The starting design is a 120-residue nanobody that lies against a mostly helical surface of its target, an archaeal nitrogen regulatory protein P-II.

Target sequence: MKIINSSMKKIEAIIASEKVDIVYRALKRYGVDNIFIVNGYGKGLFQIVLTGARGTGSYKPELMPASKIELIVADREVEDVLDIIAKNAGIGVNEGLVGRAVITPIEQIRRLEKTVKV

Starting binder sequence: EVQLVESGGGVVQPGGSLRLSCAASGFTFSRSVMYWYRQAAGIERELIAAIFDDGVALYVDSVKGRFTISRDNSENTMYLQMNSLRAEDTGLYYCATLLKSRSGRLPMYWGQGTLVTVSS

Predicted complex (target, then binder):
């Protein structure tokens, strides 16, 4: 039958909107086909830690422009895909800049189809 | 082993230009994605540009229109042409690449960096 749900994960990663093109192209090159991108705003999406750098709270502290990249990958690809997203978004190179991704088990993937006339 | 060696850094006045080079060895350069990062004093390294194996170049907003990334696969060399330099462009510039290791992870490989100082 179908065994899709137990071997797949959904990844939702939040990145700076200016990095979307670089990240998208890197994911496509890796072979990820199910990519959905939403542009928006958020609070607490990135942080500067342990560096003493600028940009703390003094700038538009509430909302920052960001993009969500949503994609579906096999379990064994999750770590590779997270690495691609982080590296191409410039996240995690130094310990001071941290990004966020949510990884969710997929119960089921269903195709939405037209009803076939009889 | 993977080696990346940057060169071309120096001191330049605001509005000036510099061209950085990154000589690569130890991997199939023509099939790699290559990156430029920079690091100003007191902050983390920032991705500023990427060039893909098909030659597509992408940039962060702060350098668009001023910087041009390019590659010469016959010489295993990547370049960064920097025009209209500003004081905030001062920093250590690194080339980098992302290669799949035998462990199945995707480590980032780095050069040692080349210093660019923009001052009058």
């Amino acid at each position: 039958m179908k065994i899709i749900n137990s071997s797949m994960k959904k990844i939702e990663a939040i990145i700076a909107s200016e990095k979307v093109d670089i990240v998208y192209r890197a994911l496509k090159r890796y072979g990820v086909d199910n990519i959905f991108i939403v542009n928006g705003y958020g609070k607490g999406l990135f942080q500067i830690v342990l560096t003493g750098a600028r940009g703390t709270g003094s700038y538009k502290p509430e909302l920052m422009p960001a993009s969500k990249i949503e994609l579906i990958v096999a379990d064994r690809e999750v770590e590779d895909v997270l690495d691609i997203i982080a590296k191409n978004a410039g996240i995690g190179v130094n310990e001071g800049l941290v990004g966020r991704a949510v990884i969710t088990p997929i119960e089921q993937i269903r195709r939405l189809e037209k009803t076939v006339k009889v | 082993e993977v080696q990346l060696v940057e060169s071309g850094g120096g001191v330049v006045q605001p509005g000036g230009s510099l061209r950085l080079s990154c000589a690569a060895s130890g991997f199939t350069f023509s099939r790699s994605v290559m990156y430029w990062y920079r690091q100003a004093a007191g902050i983390e390294r920032e991705l500023i540009a990427a060039i893909f194996d098909d030659g597509v170049a992408l940039y962060v907003d702060s350098v668009k229109g001023r910087f041009t990334i390019s590659r010469d696969n016959s010489e295993n060399t990547m370049y960064l042409q920097m025009n209209s330099l500003r004081a905030e462009d001062t920093g250590l510039y690194y080339c980098a690449t992302l290669l799949k290791s035998r462990s199945g992870r995707l480590p980032m490989y780095w050069g040692q960096g080349t210093l660019v100082t923009v001052s009058s």

Nothing here is measured; every structure and outcome is predicted. Residues are numbered sequentially along each chain, not by an antibody scheme, and all mutations are in the binder.

The binder's CDR2 covers the target helix bearing Ile22, Arg25 and Arg29, while CDR1 meets target Arg29 and Asn88. CDR3 runs along target Asp80, Asp83, Ile84 and Lys87. The binder's framework joins in through Tyr37, Leu47, Val60 and Asp61.

Where does a mutant with Val56→Gly and Leu58→Asp land relative to the starting design?

Prediction: Far below it. Both original CDR2 side chains rest against target Arg25, and Leu58 also meets target Asp21 and Ile22. Glycine removes a side chain, while aspartate brings a negative charge toward Asp21. Either could hurt, and the mutant has no reliable pose.

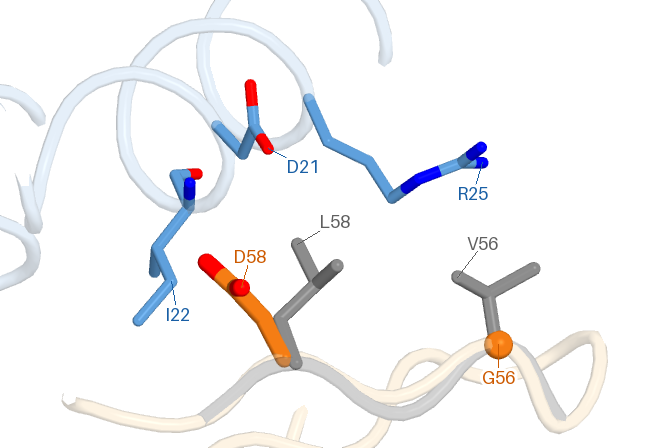
Val56→Gly and Leu58→Asp are laid onto the earlier pose, with old side chains gray, new ones orange, and target Asp21, Ile22 and Arg25 blue. Here and below, any dashes link polar atoms that lie close in one sampled model; the description keeps to bonds found in a majority of the models.

What should we expect for binding from Asp53→Glu with Lys100→His?

Prediction: Likely much impaired relative to the start. Binder Asp53 in CDR2 forms a salt bridge with target Arg29, and binder Lys100 in CDR3 forms one with target Asp80. Glutamate keeps the charge but reaches farther, and histidine is mostly neutral, so either bridge may suffer.

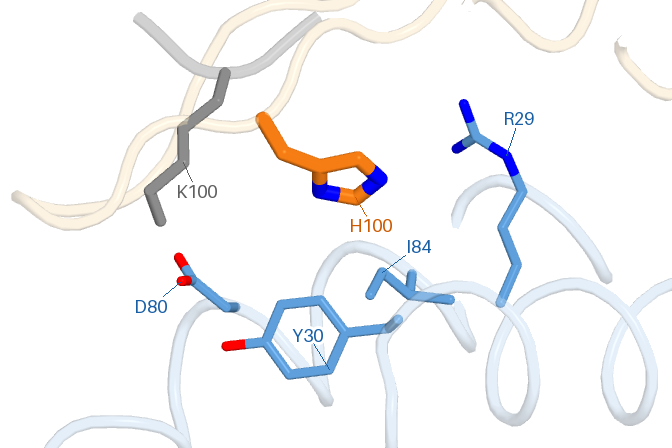
Lys100→His is overlaid on the earlier pose with target Arg29, Tyr30, Asp80 and Ile84.

Does Met108→Asp help or harm binding?

Prediction: It harms modelled binding greatly. Met108, in CDR3, lies against target Lys87. An aspartate beside a lysine sounds attractive, yet in this sequence it yields no dependable complex, and the contacts do not explain why.

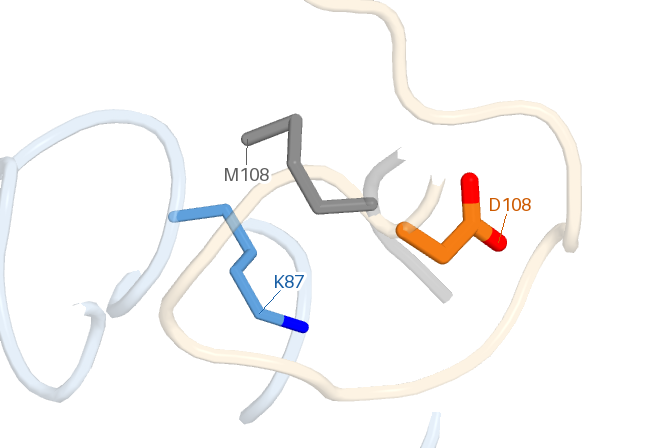
Met108→Asp is placed on the earlier pose beside target Lys87.

Do Val33→Thr and Asp53→Asn make the binder stickier?

Prediction: No, it is expected to be far less sticky. Binder Val33 in CDR1 and Asp53 both touch target Arg29. The replacements are similar in shape, but threonine adds polarity and asparagine lacks the charge for a salt bridge. Their separate costs are unknown.

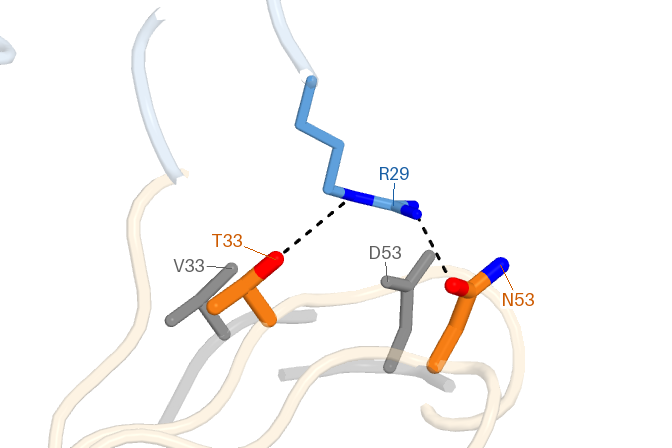
Val33→Thr and Asp53→Asn appear with target Arg29.

Where does Leu98→Gln rank against the best design so far, which is still the start?

Prediction: Far below it. Leu98 in CDR3 leans on target Lys87, whose charged tip sits on a hydrocarbon stalk. A polar amide may suit that stalk poorly, though there is no trustworthy pose in which to check.

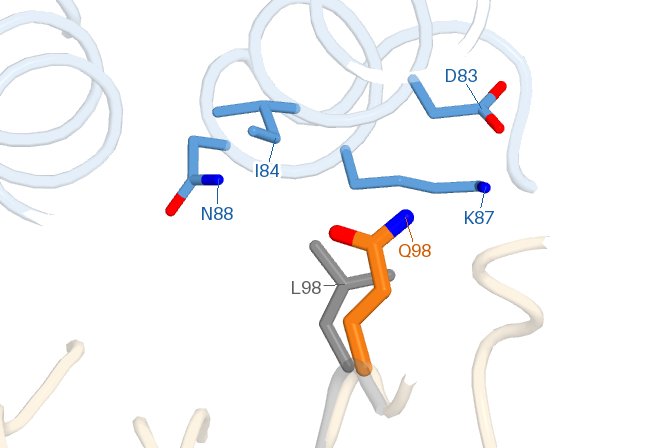
Leu98→Gln is laid onto the earlier pose near target Asp83, Ile84, Lys87 and Asn88.

How is binding expected to fare with Leu58→Asn?

Prediction: Likely severely impaired. This isolates the leucine that nestles among target Asp21, Ile22 and Arg25. Asparagine is uncharged and only somewhat smaller, which suggests that leucine's nonpolar surface matters, particularly against Ile22.

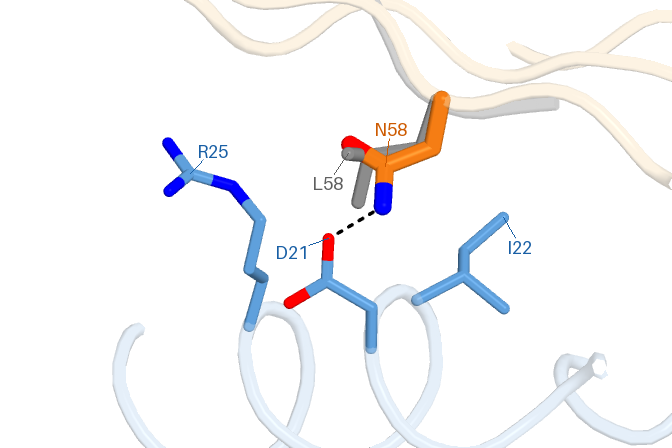
Leu58→Asn is shown with target Asp21, Ile22 and Arg25.

Taken together, do Tyr35→Gln and Leu58→Tyr help or harm?

Prediction: They harm computed binding badly. Tyr35 in CDR1 presses against target Asn88 and hydrogen-bonds to it, and glutamine may fall short of that partner. At binder position 58, a tyrosine ring may crowd the target helix. The pair cannot tell us which matters more.

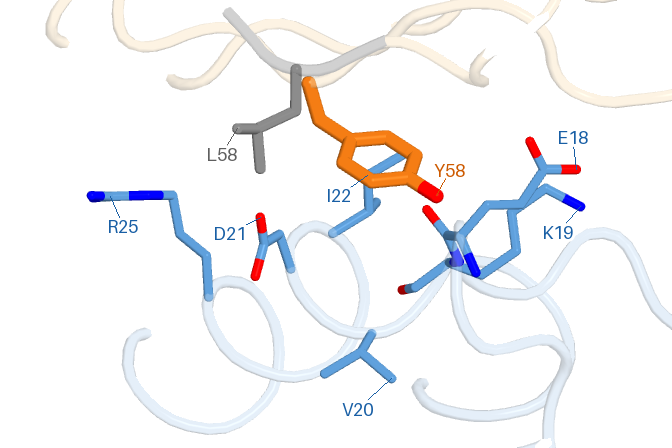
Leu58→Tyr is overlaid on the earlier pose along target Glu18 through Ile22 and Arg25.

Is the binder stickier with Ala50→Ser?

Prediction: No, it is modelled as much less sticky. Ala50 in CDR2 only grazes target Ile22, too light a contact to explain so large a loss. Perhaps a hydroxyl is unwelcome beside that nonpolar side chain.

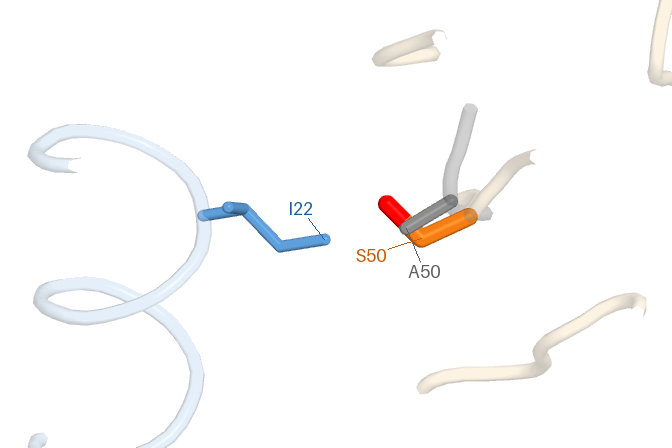
Ala50→Ser is drawn next to target Ile22.

Where does the Asp53→Thr mutant stand relative to the best design so far?

Prediction: Far beneath it. Here the aspartate that pairs with target Arg29 changes alone. Threonine is neutral and branched, so losing the salt bridge is a plausible cause. Reach may count as well, since glutamate also fares poorly, albeit in a double mutant.

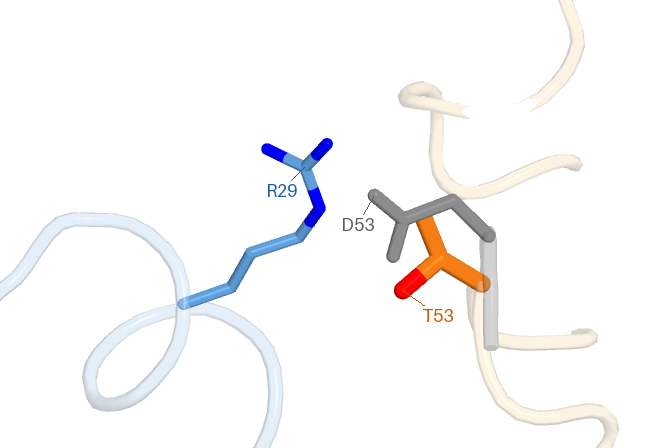
Asp53→Thr is shown beside target Arg29.

What is the expected effect of Leu58→Trp with Met108→Gln?

Prediction: Binding is likely much weaker. Tryptophan would have to fit a double ring where leucine meets target Asp21, Ile22 and Arg25, while glutamine alters the surface facing target Lys87. No convincing pose emerges, and the blame cannot be divided.

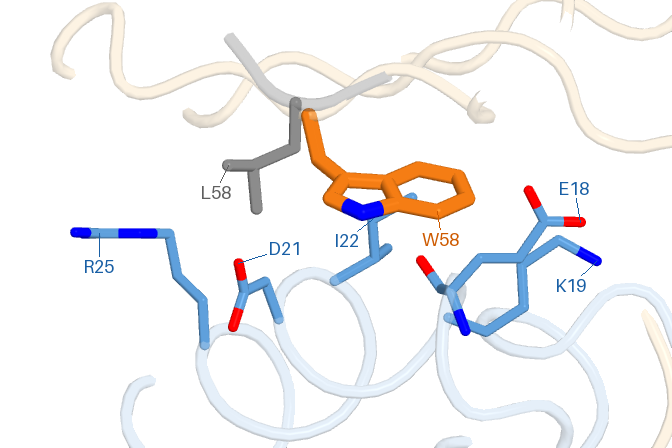
Leu58→Trp is placed on the earlier pose with target Glu18, Lys19, Asp21, Ile22 and Arg25.

Do Phe52→Trp and Leu106→Phe help binding or harm it?

Prediction: They do great harm to predicted binding. Phe52 in CDR2 lies across target Arg25, Ala26 and Arg29, and Leu106 in CDR3 touches target Asp80 and Ile84. Both mutations add bulk, so crowding is possible, but this mutant alone cannot locate it.

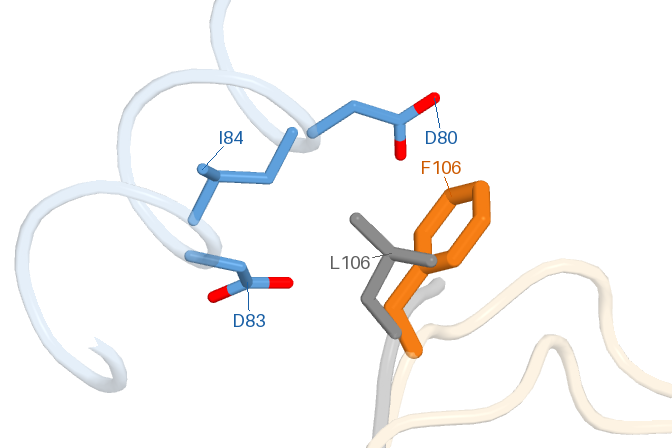
Leu106→Phe is laid onto the earlier pose beside target Asp80, Asp83 and Ile84.

Does Pro107→Glu make the binder stickier to the target?

Prediction: Yes, it is computed to be far stickier, and it becomes the best design so far. Neither proline nor glutamate at this CDR3 position keeps a steady contact with the target. Elsewhere, binder Leu106 gains a backbone hydrogen bond with target Asp83, binder Arg45 gains one with target Asn94, and binder Leu47 reaches target Lys19. Proline restricts the backbone, so replacing it may let the loop settle more favorably. Glu107 is carried forward.

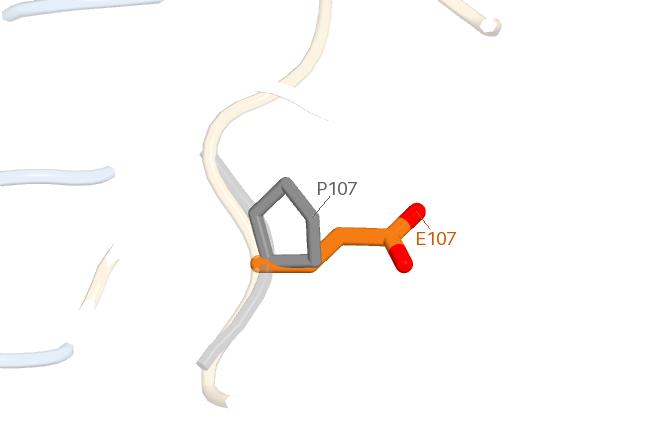
Pro107→Glu is shown with no target residue near enough to draw.

Where does adding Phe52→Leu land relative to the Glu107 design?

Prediction: Far below it. The phenylalanine ring covers the target's small Ala26 between Arg25 and Arg29. Leucine remains hydrophobic but lacks the flat aromatic face that suits arginine neighbors, so greasiness alone appears insufficient.

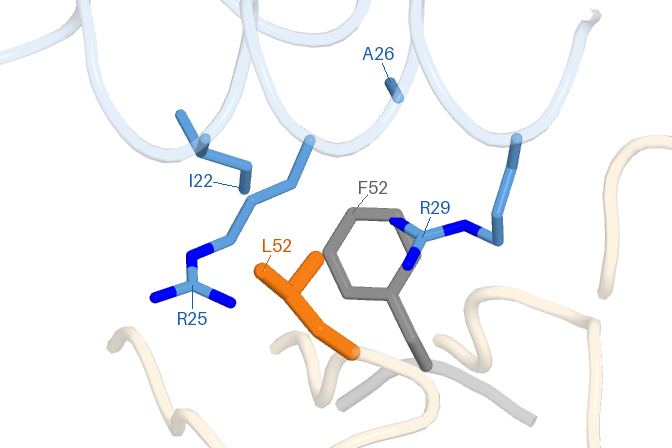
Phe52→Leu appears with target Ile22, Arg25, Ala26 and Arg29.

How should binding respond to Phe52→Asp with Leu106→Ile?

Prediction: Likely greatly impaired relative to the best design so far. Aspartate offers the target's arginines an opposite charge but gives up the ring. Isoleucine branches nearer the backbone, which might disturb how binder Leu106 hydrogen-bonds to target Asp83 and fits against Asp83 and Ile84. Neither effect is isolated here.

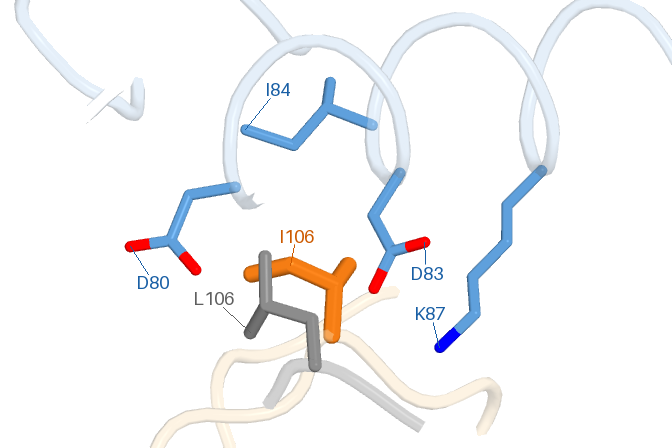
Leu106→Ile is drawn with target Asp80, Asp83, Ile84 and Lys87.

Is Tyr35→Asn a help or a harm?

Prediction: A large harm to modelled binding. Tyrosine supplies both packing and a hydrogen bond to target Asn88. Asparagine can form hydrogen bonds too, but is probably too short to do the same job, a reading consistent with the earlier mutant containing glutamine here.

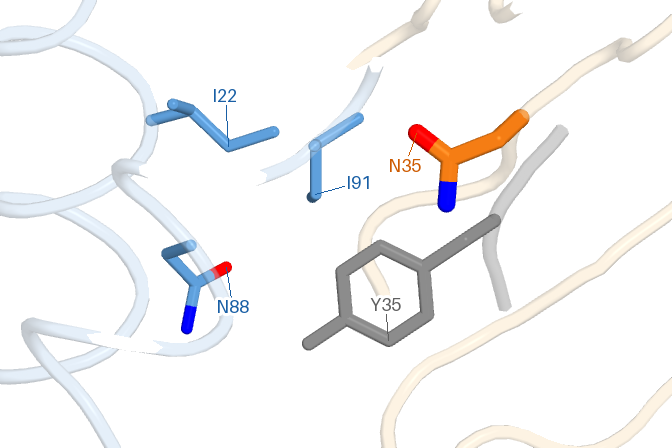
Tyr35→Asn is shown near target Ile22, Asn88 and Ile91.

Do Lys100→Arg and Met108→Asp together make the binder stickier?

Prediction: Yes, it is expected to be stickier, and both mutations join Glu107 in the best design so far. Arg100 keeps the salt bridge to target Asp80. Asp108 lies against target Lys87 as methionine does, and adds a salt bridge to it. Binder Tyr35, Tyr37 and Leu98 gain contact with target Lys87, Gly90 and Ile84, respectively, though binder Leu106 loses its backbone hydrogen bond with target Asp83.

Recall that Met108→Asp alone ranks far below the start. Glu107, Arg100 or both may let the loop present the aspartate productively, but neither new mutation can take sole credit.

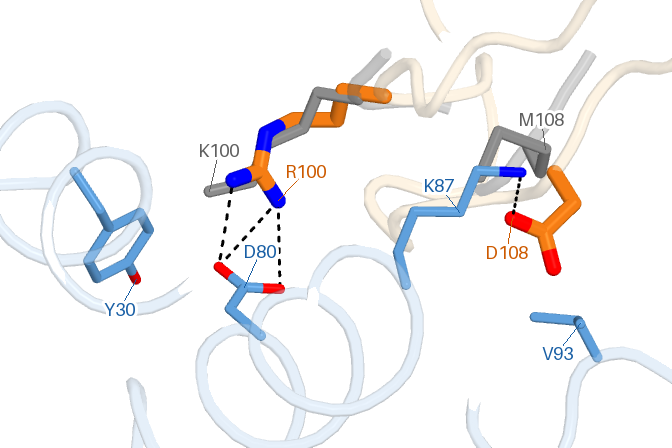
Lys100→Arg and Met108→Asp appear with target Tyr30, Asp80, Lys87 and Val93.

Where does Leu106→Phe land against this updated design?

Prediction: About on par, so leucine stays. Phenylalanine keeps leucine's contacts with target Asp80, Asp83 and Ile84 and also reaches target Tyr30, while binder Arg105 gains a salt bridge to target Glu79. Extra contacts therefore need not improve predicted binding. This tolerance casts suspicion on Phe52→Trp in the earlier pair, although CDR3 differs between the two cases.

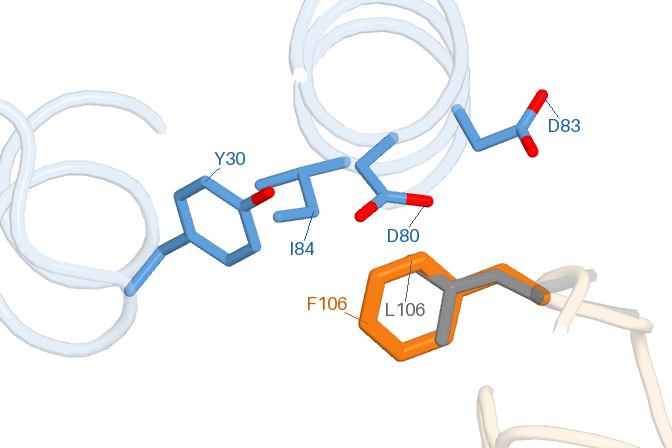
Leu106→Phe is shown among target Tyr30, Asp80, Asp83 and Ile84.

The best design overall carries Lys100→Arg, Pro107→Glu and Met108→Asp. It ranks far above the start, and its interface is predicted with confidence.

Final binder sequence: EVQLVESGGGVVQPGGSLRLSCAASGFTFSRSVMYWYRQAAGIERELIAAIFDDGVALYVDSVKGRFTISRDNSENTMYLQMNSLRAEDTGLYYCATLLRSRSGRLEDYWGQGTLVTVSS

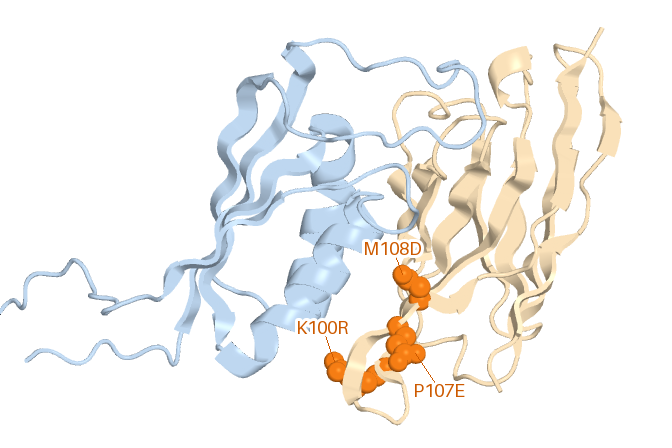
The whole final complex shows the target in pale blue and the binder in pale orange, with side chains that differ from the start as orange spheres.

What, then, does this target want from a binder? Against the target helix bearing Ile22, Arg25 and Arg29, the predictions favor a phenylalanine ring at binder position 52, a short acid at 53, a medium-sized hydrophobic side chain at 58 and a small nonpolar one at 50. Facing target Lys87 and Asn88, they favor tyrosine at binder position 35 and leucine at 98. Every replacement tested singly at these positions carries a large predicted cost.

Elsewhere in CDR3, the favored combination puts a positive side chain at 100 opposite target Asp80, aspartate at 108 opposite target Lys87, and glutamate in place of proline at 107. In that setting, binder position 106 accepts leucine or phenylalanine.

The predictions argue against making binder positions 50, 58 or 98 polar, shrinking the aromatics at 35 and 52, or removing the charge at 53. They also caution against installing Asp108 on its own, since that charge pair appears to pay off only when the surrounding loop suits it.